User: The target is the lysozyme inhibitor LprI N-terminal domain-containing protein from Erwiniaceae.

Target sequence: MRDIRIFCLLIAFSLNAHAAFTEPEMSQLAEINEKVLEKVEMAKKDLDKTIKRIPEEKRRILDLKKSWEVTIQKKCTLEIFESLHRDAEIAERSSCLVDEYKAESEFFYKLRF

Starting minibinder: MSKEEAKQELRETIKELYRFIREIEEQKEEASESDSEEVEILEIIEDAVRRIVRRAIIYLRANQ

Here is the predicted structure of the unmutated complex.
């Protein structure tokens, strides 16, 4: 008798705990995604600053940047293909893009025009 | 979108990059006798585009 009543209370308690964890987990995911998207925007701005230091042939440099951006979007989609449309997609794509933007900023920073 | 379609989109992007390289090569030839500074700038841009192409091709081969 006593063991059955204690067991029923523990089961009800566990069900409520599971429901509560679902909402905090979704909020944590949204916060993580917001932070990684901010890192992508910062990396984009850093590249833009590096490119703006190049005064000559600005049109051709902007065409290069555009062509490169199209390329890394396709590359990152392929790299994270197994995560597309899943919870980790934004974080994995953003990590790929941050790495690419950092590498490109370093490339342009080393160039002497 | 299938994985093969994603690979094909990257292949098509590589073709567009080769078209960009050809445009730069034509511009270099037009400038070759009159503007050596423009030729140097165009060579830097061409090398940058060729770097993008090489990295994309290596990635495609790694994901065969």
């Amino acid at each position: 008798m006593r063991d059955i009543r204690i067991f029923c209370l523990l089961i009800a308690f566990s069900l409520n705990a599971h429901a509560a964890f679902t909402e905090p987990e979704m909020s944590q995911l949204a916060e993580i995604n917001e932070k990684v998207l901010e890192k992508v925007e910062m990396a984009k701005k850093d590249l833009d600053k590096t490119i703006k230091r190049i005064p000559e042939e600005k049109r051709r440099i902007l065409d290069l940047k555009k062509s490169w951006e199209v390329t890394i979007q396709k590359k990152c989609t392929l790299e994270i293909f197994e995560s597309l449309h899943r919870d980790a997609e934004i974080a994995e794509r953003s990590s790929c893009l941050v790495d690419e933007y950092k590498a490109e900023s370093e490339f342009f920073y080393k160039l002497r025009f | 979108m299938s994985k093969e379609e994603a690979k094909q989109e990257l292949r098509e992007t590589i073709k567009e990059l080769y078209r960009f390289i050809r445009e730069i090569e034509e511009q270099k030839e037009e400038a070759s006798e009159s503007d050596s500074e423009e030729v140097e700038i165009l060579e830097i841009i061409e090398d940058a585009v060729r770097r993008i192409v090489r990295r994309a091709i290596i990635y495609l081969r790694a994901n065969q």

Every structure and outcome here is a computed prediction, with nothing measured in an assay. In the first round, what does Ile52Ala do to the binder?

Expert: Computed binding goes down sharply. Ile52, on the binder's second helix, rests against target Trp68 and Thr71, whereas the alanine variant cannot be placed reliably on the target. The starting design probably depends on that hydrophobic bulk, and it remains the template, the best design so far.

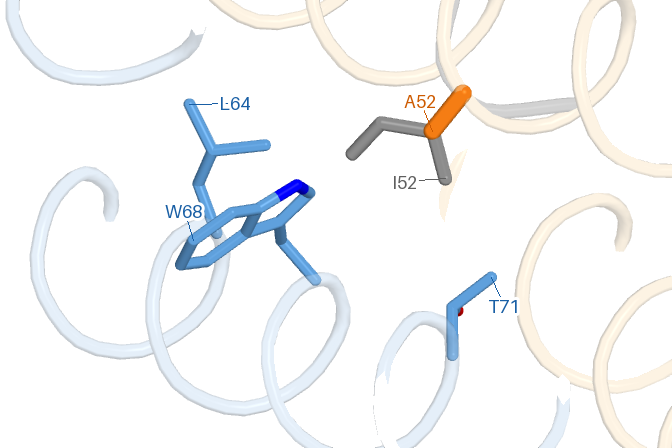
Ile52Ala is overlaid on the starting pose, with the old side chain gray, the new one orange and target Leu64, Trp68 and Thr71 blue. Only one of the repeated predictions is pictured each time, with dashes for its possible hydrogen bonds; the text follows the consensus of the predictions, so the two can differ.

User: What about Val49Ala, on the same helix?

Expert: The modelled interaction gets much stronger. Both residues only graze target Leu64, but contacts shift elsewhere: binder Thr13 gains target Val70 and a hydrogen bond to Thr71, and binder Leu10 reaches target Lys75, while binder Phe20, Ala48 and Ile52 lose some packing. The smaller side chain may let the helices settle differently. Ala49 joins the template.

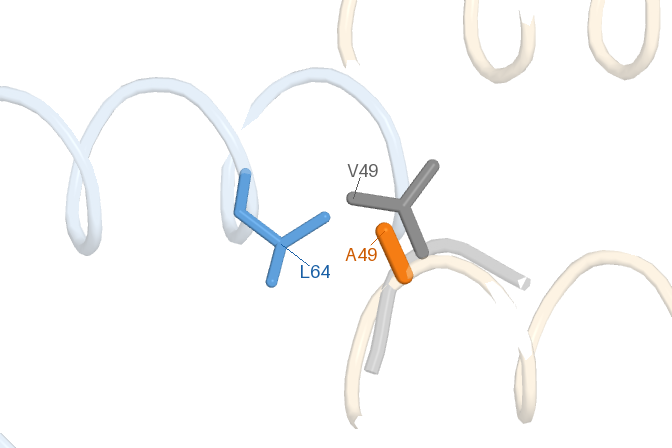
Val49Ala is shown beside target Leu64.

User: How does Glu40Arg fare?

Expert: It ranks about the same. Glu40, on the second helix, has no lasting target contact, while arginine hydrogen-bonds to the backbone of target Arg112. Competition from water may leave that bond worth little. The template keeps Glu40.

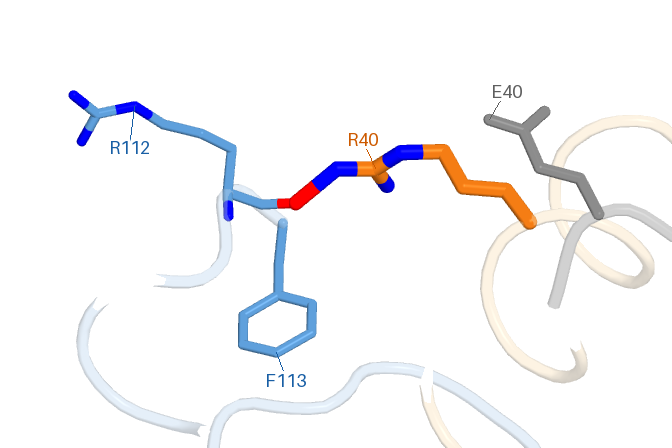
Glu40Arg appears with target Arg112 and Phe113.

User: And Glu9Pro, in the first helix?

Expert: The predicted effect is strongly negative. Proline still touches target Lys74 but cannot make glutamate's salt bridge to it, and binder Thr13 loses that lysine too. Proline also lacks the backbone hydrogen that helps hold a helix together, so both charge and shape may contribute. Glu9 stays.

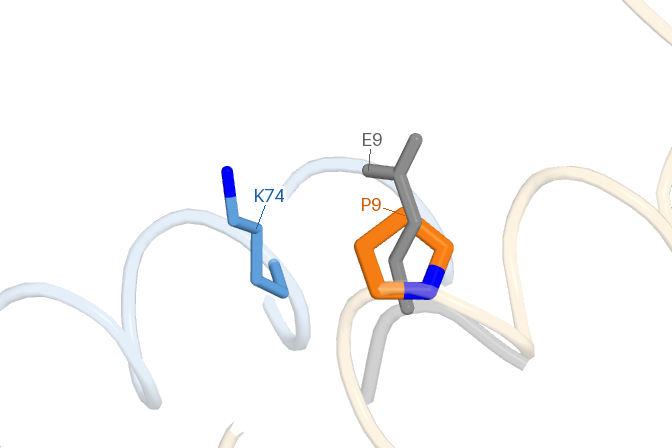
Glu9Pro is drawn next to target Lys74.

User: What happens with Phe20Leu, Leu42Phe and Ile52Leu together?

Expert: They rank far worse. On the first helix, Leu20 keeps target Asp63 but loses the ring's contact with Leu64. On the second, Phe42 adds target Glu57 to Arg60, and Leu52 keeps target Trp68 while trading Leu64 for Thr71 and Ile72. Altered packing around target Leu64 could matter, although binder Ile45 now reaches it. No single edit can be blamed, and none is kept.

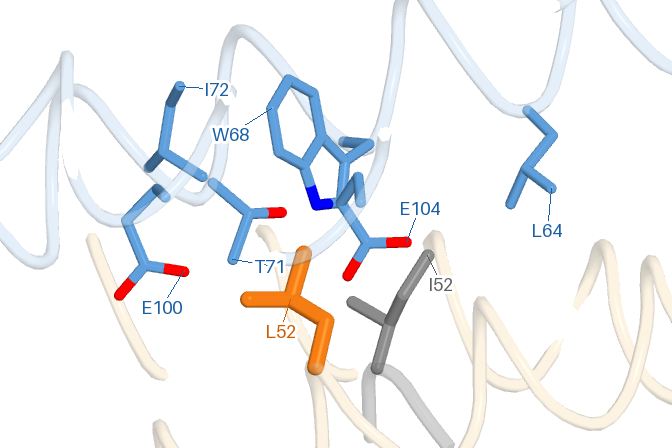
Ile52Leu is shown among target Leu64, Trp68, Thr71 and Ile72.

User: How about a round with Leu17Ile, Ile45Tyr and Ala48Leu?

Expert: Computed binding goes down. On the first helix, Ile17 only brushes target Ser67, where leucine sits snugly. On the second, Tyr45 keeps target Arg60 and Ile61, adds Ile54 and hydrogen-bonds to the backbone of Glu56 and Glu57. Leu48 extends from target Phe107 to Leu64, Phe108 and Leu111. These mostly richer contacts do not explain the decline, and the template stands.

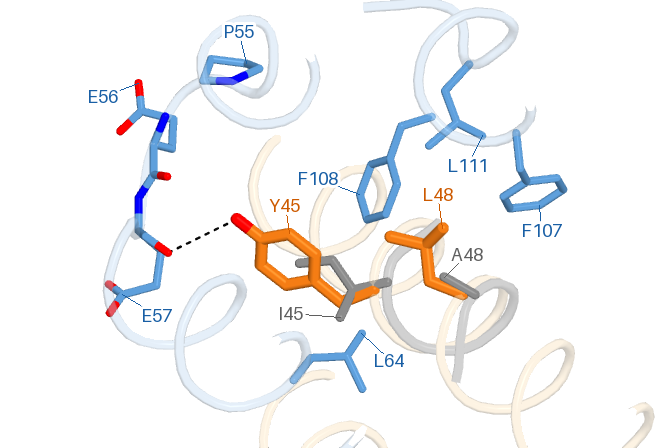
Ile45Tyr and Ala48Leu appear with target Glu56, Glu57, Leu64, Phe107, Phe108 and Leu111.

User: What does Thr13Gly do?

Expert: It is expected to hurt. Thr13, on the first helix, nestles against target Val70, Thr71 and Lys74 and hydrogen-bonds to Thr71. Glycine offers only a backbone bond to Thr71, and binder Glu9 loses its salt bridge. Lost packing and a more flexible helix are plausible causes. Thr13 stays.

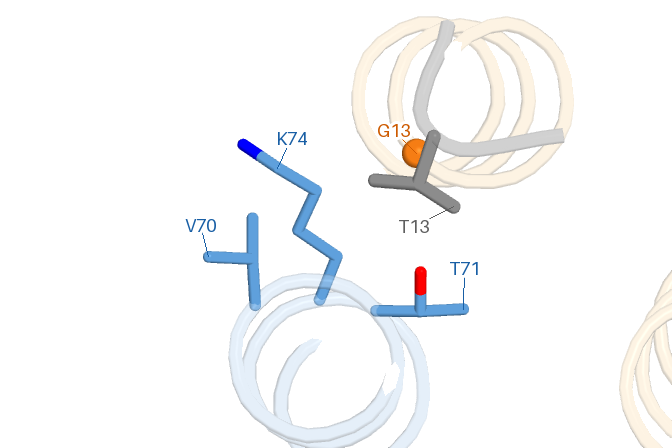
Thr13Gly is shown with target Val70, Thr71 and Lys74.

User: What does Ile52Ala do now that the template carries Ala49?

Expert: Computed binding hardly changes. Isoleucine lies against target Leu64 and Trp68, while alanine just skims Trp68. Elsewhere, binder Leu17 gains target Thr71, and binder Arg51 bonds to the backbone of target Ala103. Only Val49Ala separates this from the first round, so it apparently makes the bulk at position 52 dispensable. The template keeps Ile52.

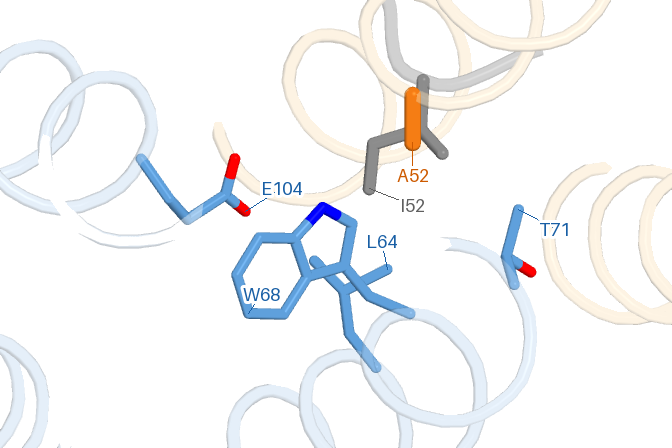
Ile52Ala is drawn with target Leu64, Trp68, Thr71 and Glu104.

User: And Ala6Tyr, Leu17His and Arg51Val?

Expert: The modelled interaction gets much weaker. Tyr6, early in the first helix, spreads from target Phe81 to Thr77 and Leu78, and His17 adds a hydrogen bond to target Ser67. Val51, on the second helix, keeps target Phe107 but gives up the salt bridge to Glu104. That loss or crowding by tyrosine may be responsible, but neither is isolated. All three are dropped.

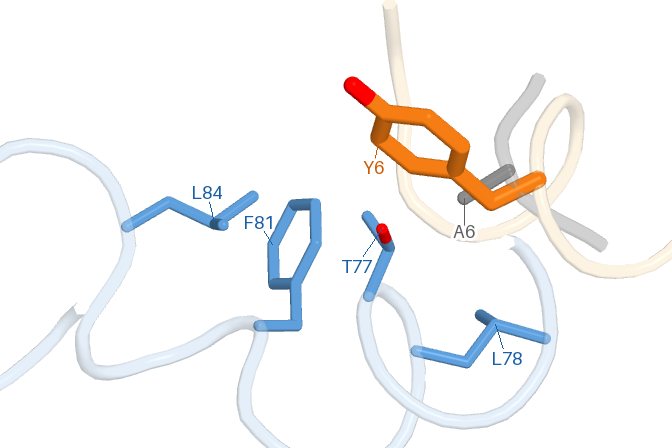
Ala6Tyr appears beside target Thr77, Leu78, Phe81 and Leu84.

User: What comes of Lys7Phe?

Expert: The predicted effect is neutral. Either side chain leans on target Leu78 from the first helix, suggesting that lysine's carbon chain already supplies enough nonpolar surface. Binder Lys3 gains a salt bridge to target Glu82, while binder Tyr59 loses its bond to the backbone of target Glu79. Lys7 stays.

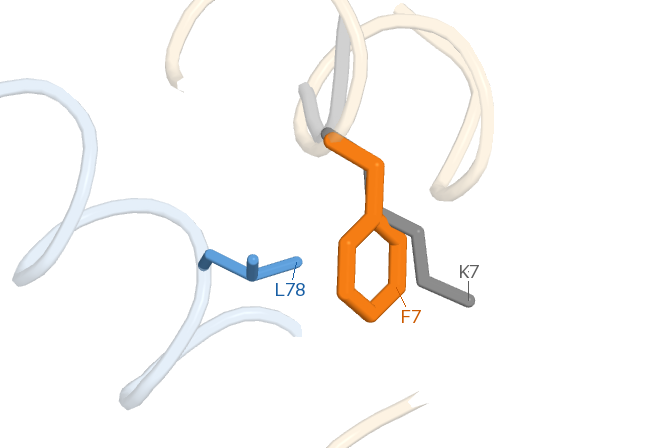
Lys7Phe is shown against target Leu78.

User: How does a round of Gln27Asp, Glu38Lys and Asn63His turn out?

Expert: Computed binding goes up. On the first helix, Asp27 turns a hydrogen bond with target Arg60 into a salt bridge, and binder Glu23 forms another. On the second, Lys38 lies against target Glu57, removing a close pairing of negative charges. His63 only grazes target Glu79, where asparagine has no stable contact. Better charge matching is a likely reason, though the credit belongs to the set. All three enter the template.

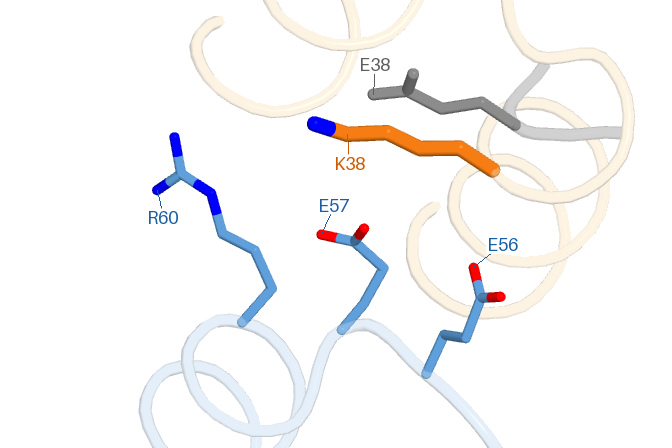
Glu38Lys is drawn with target Glu56, Glu57 and Arg60.

User: What about Met1Phe, Ile24His and Ala48Arg?

Expert: This combination ranks worse. At the binder's tip, Phe1 settles onto target Thr77, Phe81 and Leu84, which methionine only brushes. His24, on the first helix, keeps target Arg60. Arg48 keeps target Phe107 and trades Phe108 for Leu64 and a salt bridge to Glu104. Placing a charge among nonpolar residues may be costly, as may the loss of binder Glu23's salt bridge. None is kept.

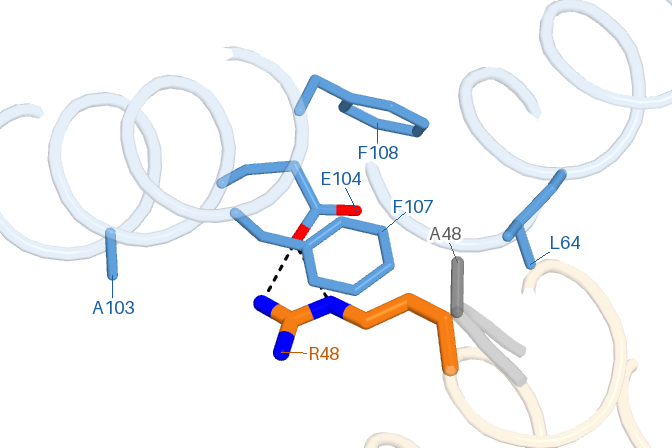
Ala48Arg appears among target Leu64, Glu104, Phe107 and Phe108.

User: And Leu10Gln, Phe20Tyr and Tyr59Lys?

Expert: They are expected to hurt badly. Gln10 still meets target Lys74 and Lys75, and Tyr20 keeps the ring's contacts while adding a bond to the backbone of target Arg60. Lys59, late in the second helix, retains target Lys75 but loses Leu78 and Glu79. Binder Thr13 also loses packing and its hydrogen bond. Extra polarity on the first helix or like charges at position 59 could be responsible. The template is unchanged.

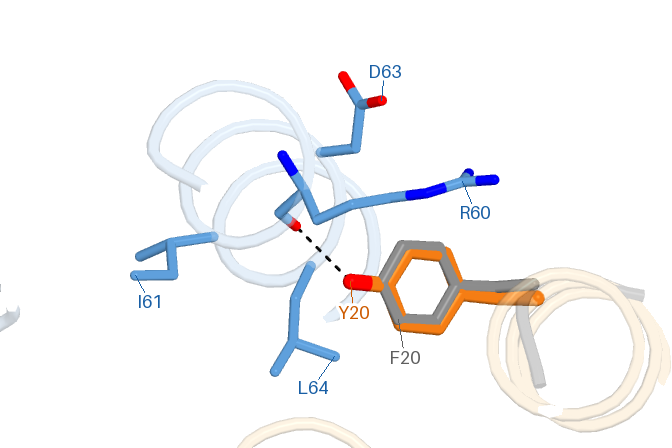
Phe20Tyr is shown with target Arg60, Ile61, Asp63 and Leu64.

User: What does Tyr59Glu do alone?

Expert: It ranks level with the template. Glutamate still touches target Lys75, Leu78 and Glu79, but loses tyrosine's hydrogen bonds to Glu79 and brings a like charge near it. The ring and its bonds therefore seem dispensable. The edit is not carried forward.

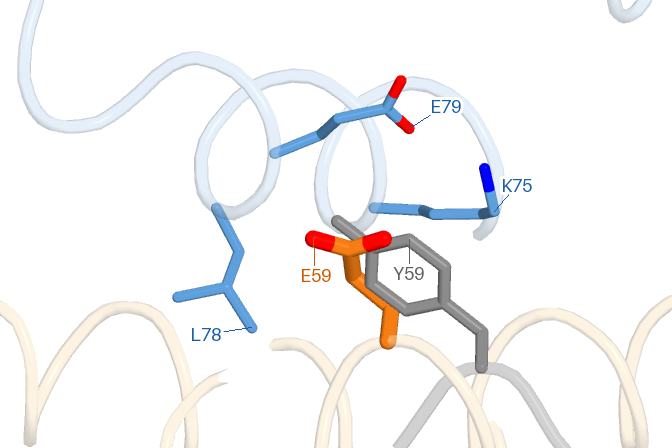
Tyr59Glu is drawn beside target Lys75, Leu78 and Glu79.

User: And Tyr59Asp?

Expert: The modelled interaction holds steady. Aspartate loses target Leu78 and the hydrogen bonds, but its salt bridge to target Lys75 may offset repulsion from Glu79. With both acids tolerated, losing tyrosine probably does not by itself explain the round containing Tyr59Lys. Tyr59 stays.

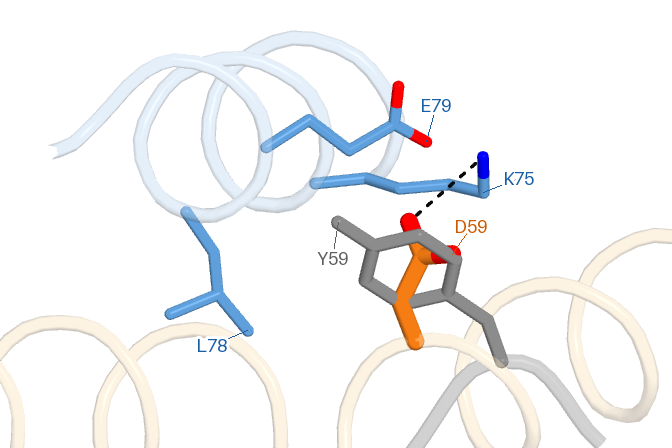
Tyr59Asp appears with target Lys75, Leu78 and Glu79.

User: How do Ala6Tyr, Leu10Val and Lys38Tyr fare?

Expert: Computed binding goes down steeply. Tyr6 adds target Thr77, Leu78 and Leu84 to Phe81, the shorter Val10 keeps target Lys74 but loses Lys75, and Tyr38 touches target Glu57 without a complementary charge. Positions 6 and 10 each recur in large declines, which makes them suspects, but neither is edited alone. The set is dropped.

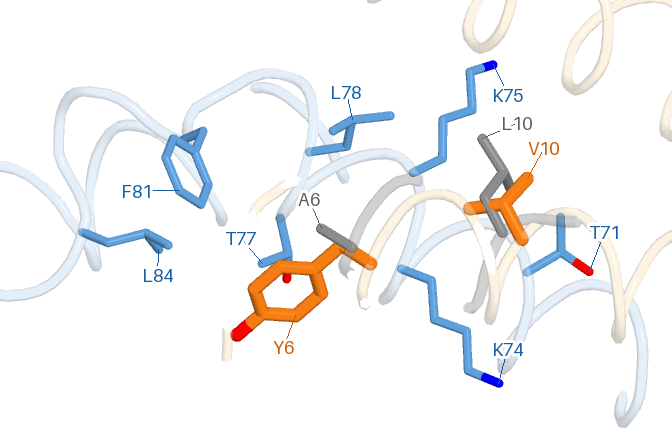
Ala6Tyr and Leu10Val are shown with target Lys74, Lys75, Thr77, Leu78, Phe81 and Leu84.

User: What about Lys7Arg, Leu17Tyr and Arg51Val?

Expert: The predicted effect is negative. Arg7 keeps target Leu78. Tyr17 presses against target Leu64, Ser67 and Thr71, which leucine only skims, and hydrogen-bonds to Thr71 and the backbone of Ser67 and Trp68. Val51 again forfeits the salt bridge to target Glu104, which may outweigh those gains, though tyrosine's bulk could also contribute. The template stands.

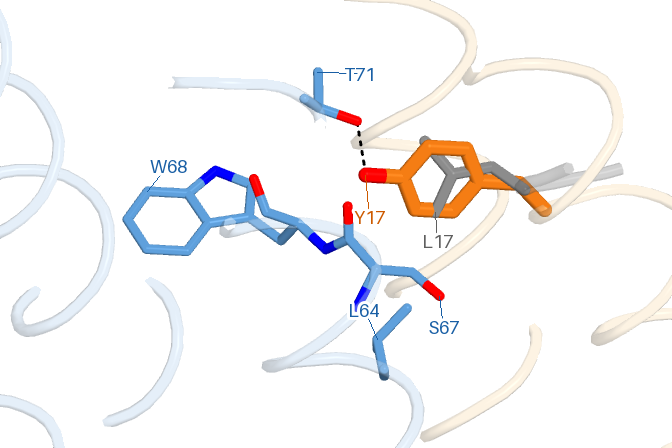
Leu17Tyr is drawn among target Leu64, Ser67, Trp68 and Thr71.

User: Which design is best overall, and what does this target want?

Expert: The best carries Val49Ala, Gln27Asp, Glu38Lys and Asn63His. It ranks far better than the start, and its interface is predicted with confidence.

Final sequence: MSKEEAKQELRETIKELYRFIREIEEDKEEASESDSEKVEILEIIEDAARRIVRRAIIYLRAHQ

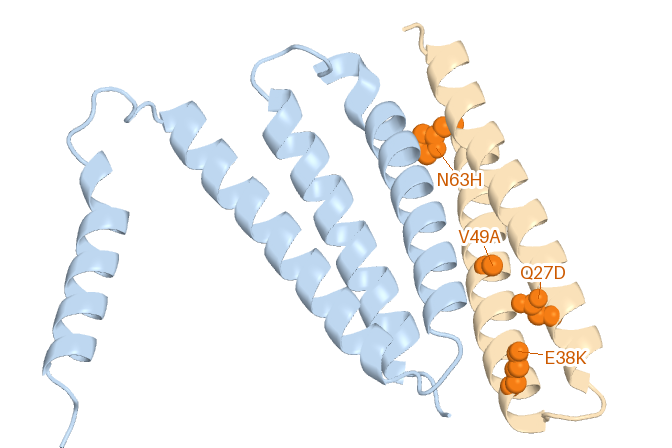
The final complex shows the target in pale blue and the binder in pale orange, with side chains that differ from the start as orange spheres.

The predictions favor nonpolar packing flanked by matched charges. Single edits give the clearest support to a small alanine at binder position 49, to Thr13 packing and hydrogen-bonding at target Thr71, and to helix-compatible, acidic Glu9 opposite target Lys74.

Combined edits suggest, less firmly, keeping binder Ala6 small beside target Phe81, Leu10 against target Lys74 and Lys75, Phe20 on target Leu64, Ile45 on target Ile61, and Ala48 small against target Phe107 and Phe108. They also favor binder acids at 23 and 27 around target Arg60, Lys38 near target Glu57, and Arg51 paired with target Glu104. Binder positions 7, 40 and 59 tolerate some change, while 52 accepts alanine only alongside Ala49.

The predictions argue against proline or glycine on the first helix's contact face, and against adding bulk just to gain contacts, since several variants with larger, better-connected side chains rank worse.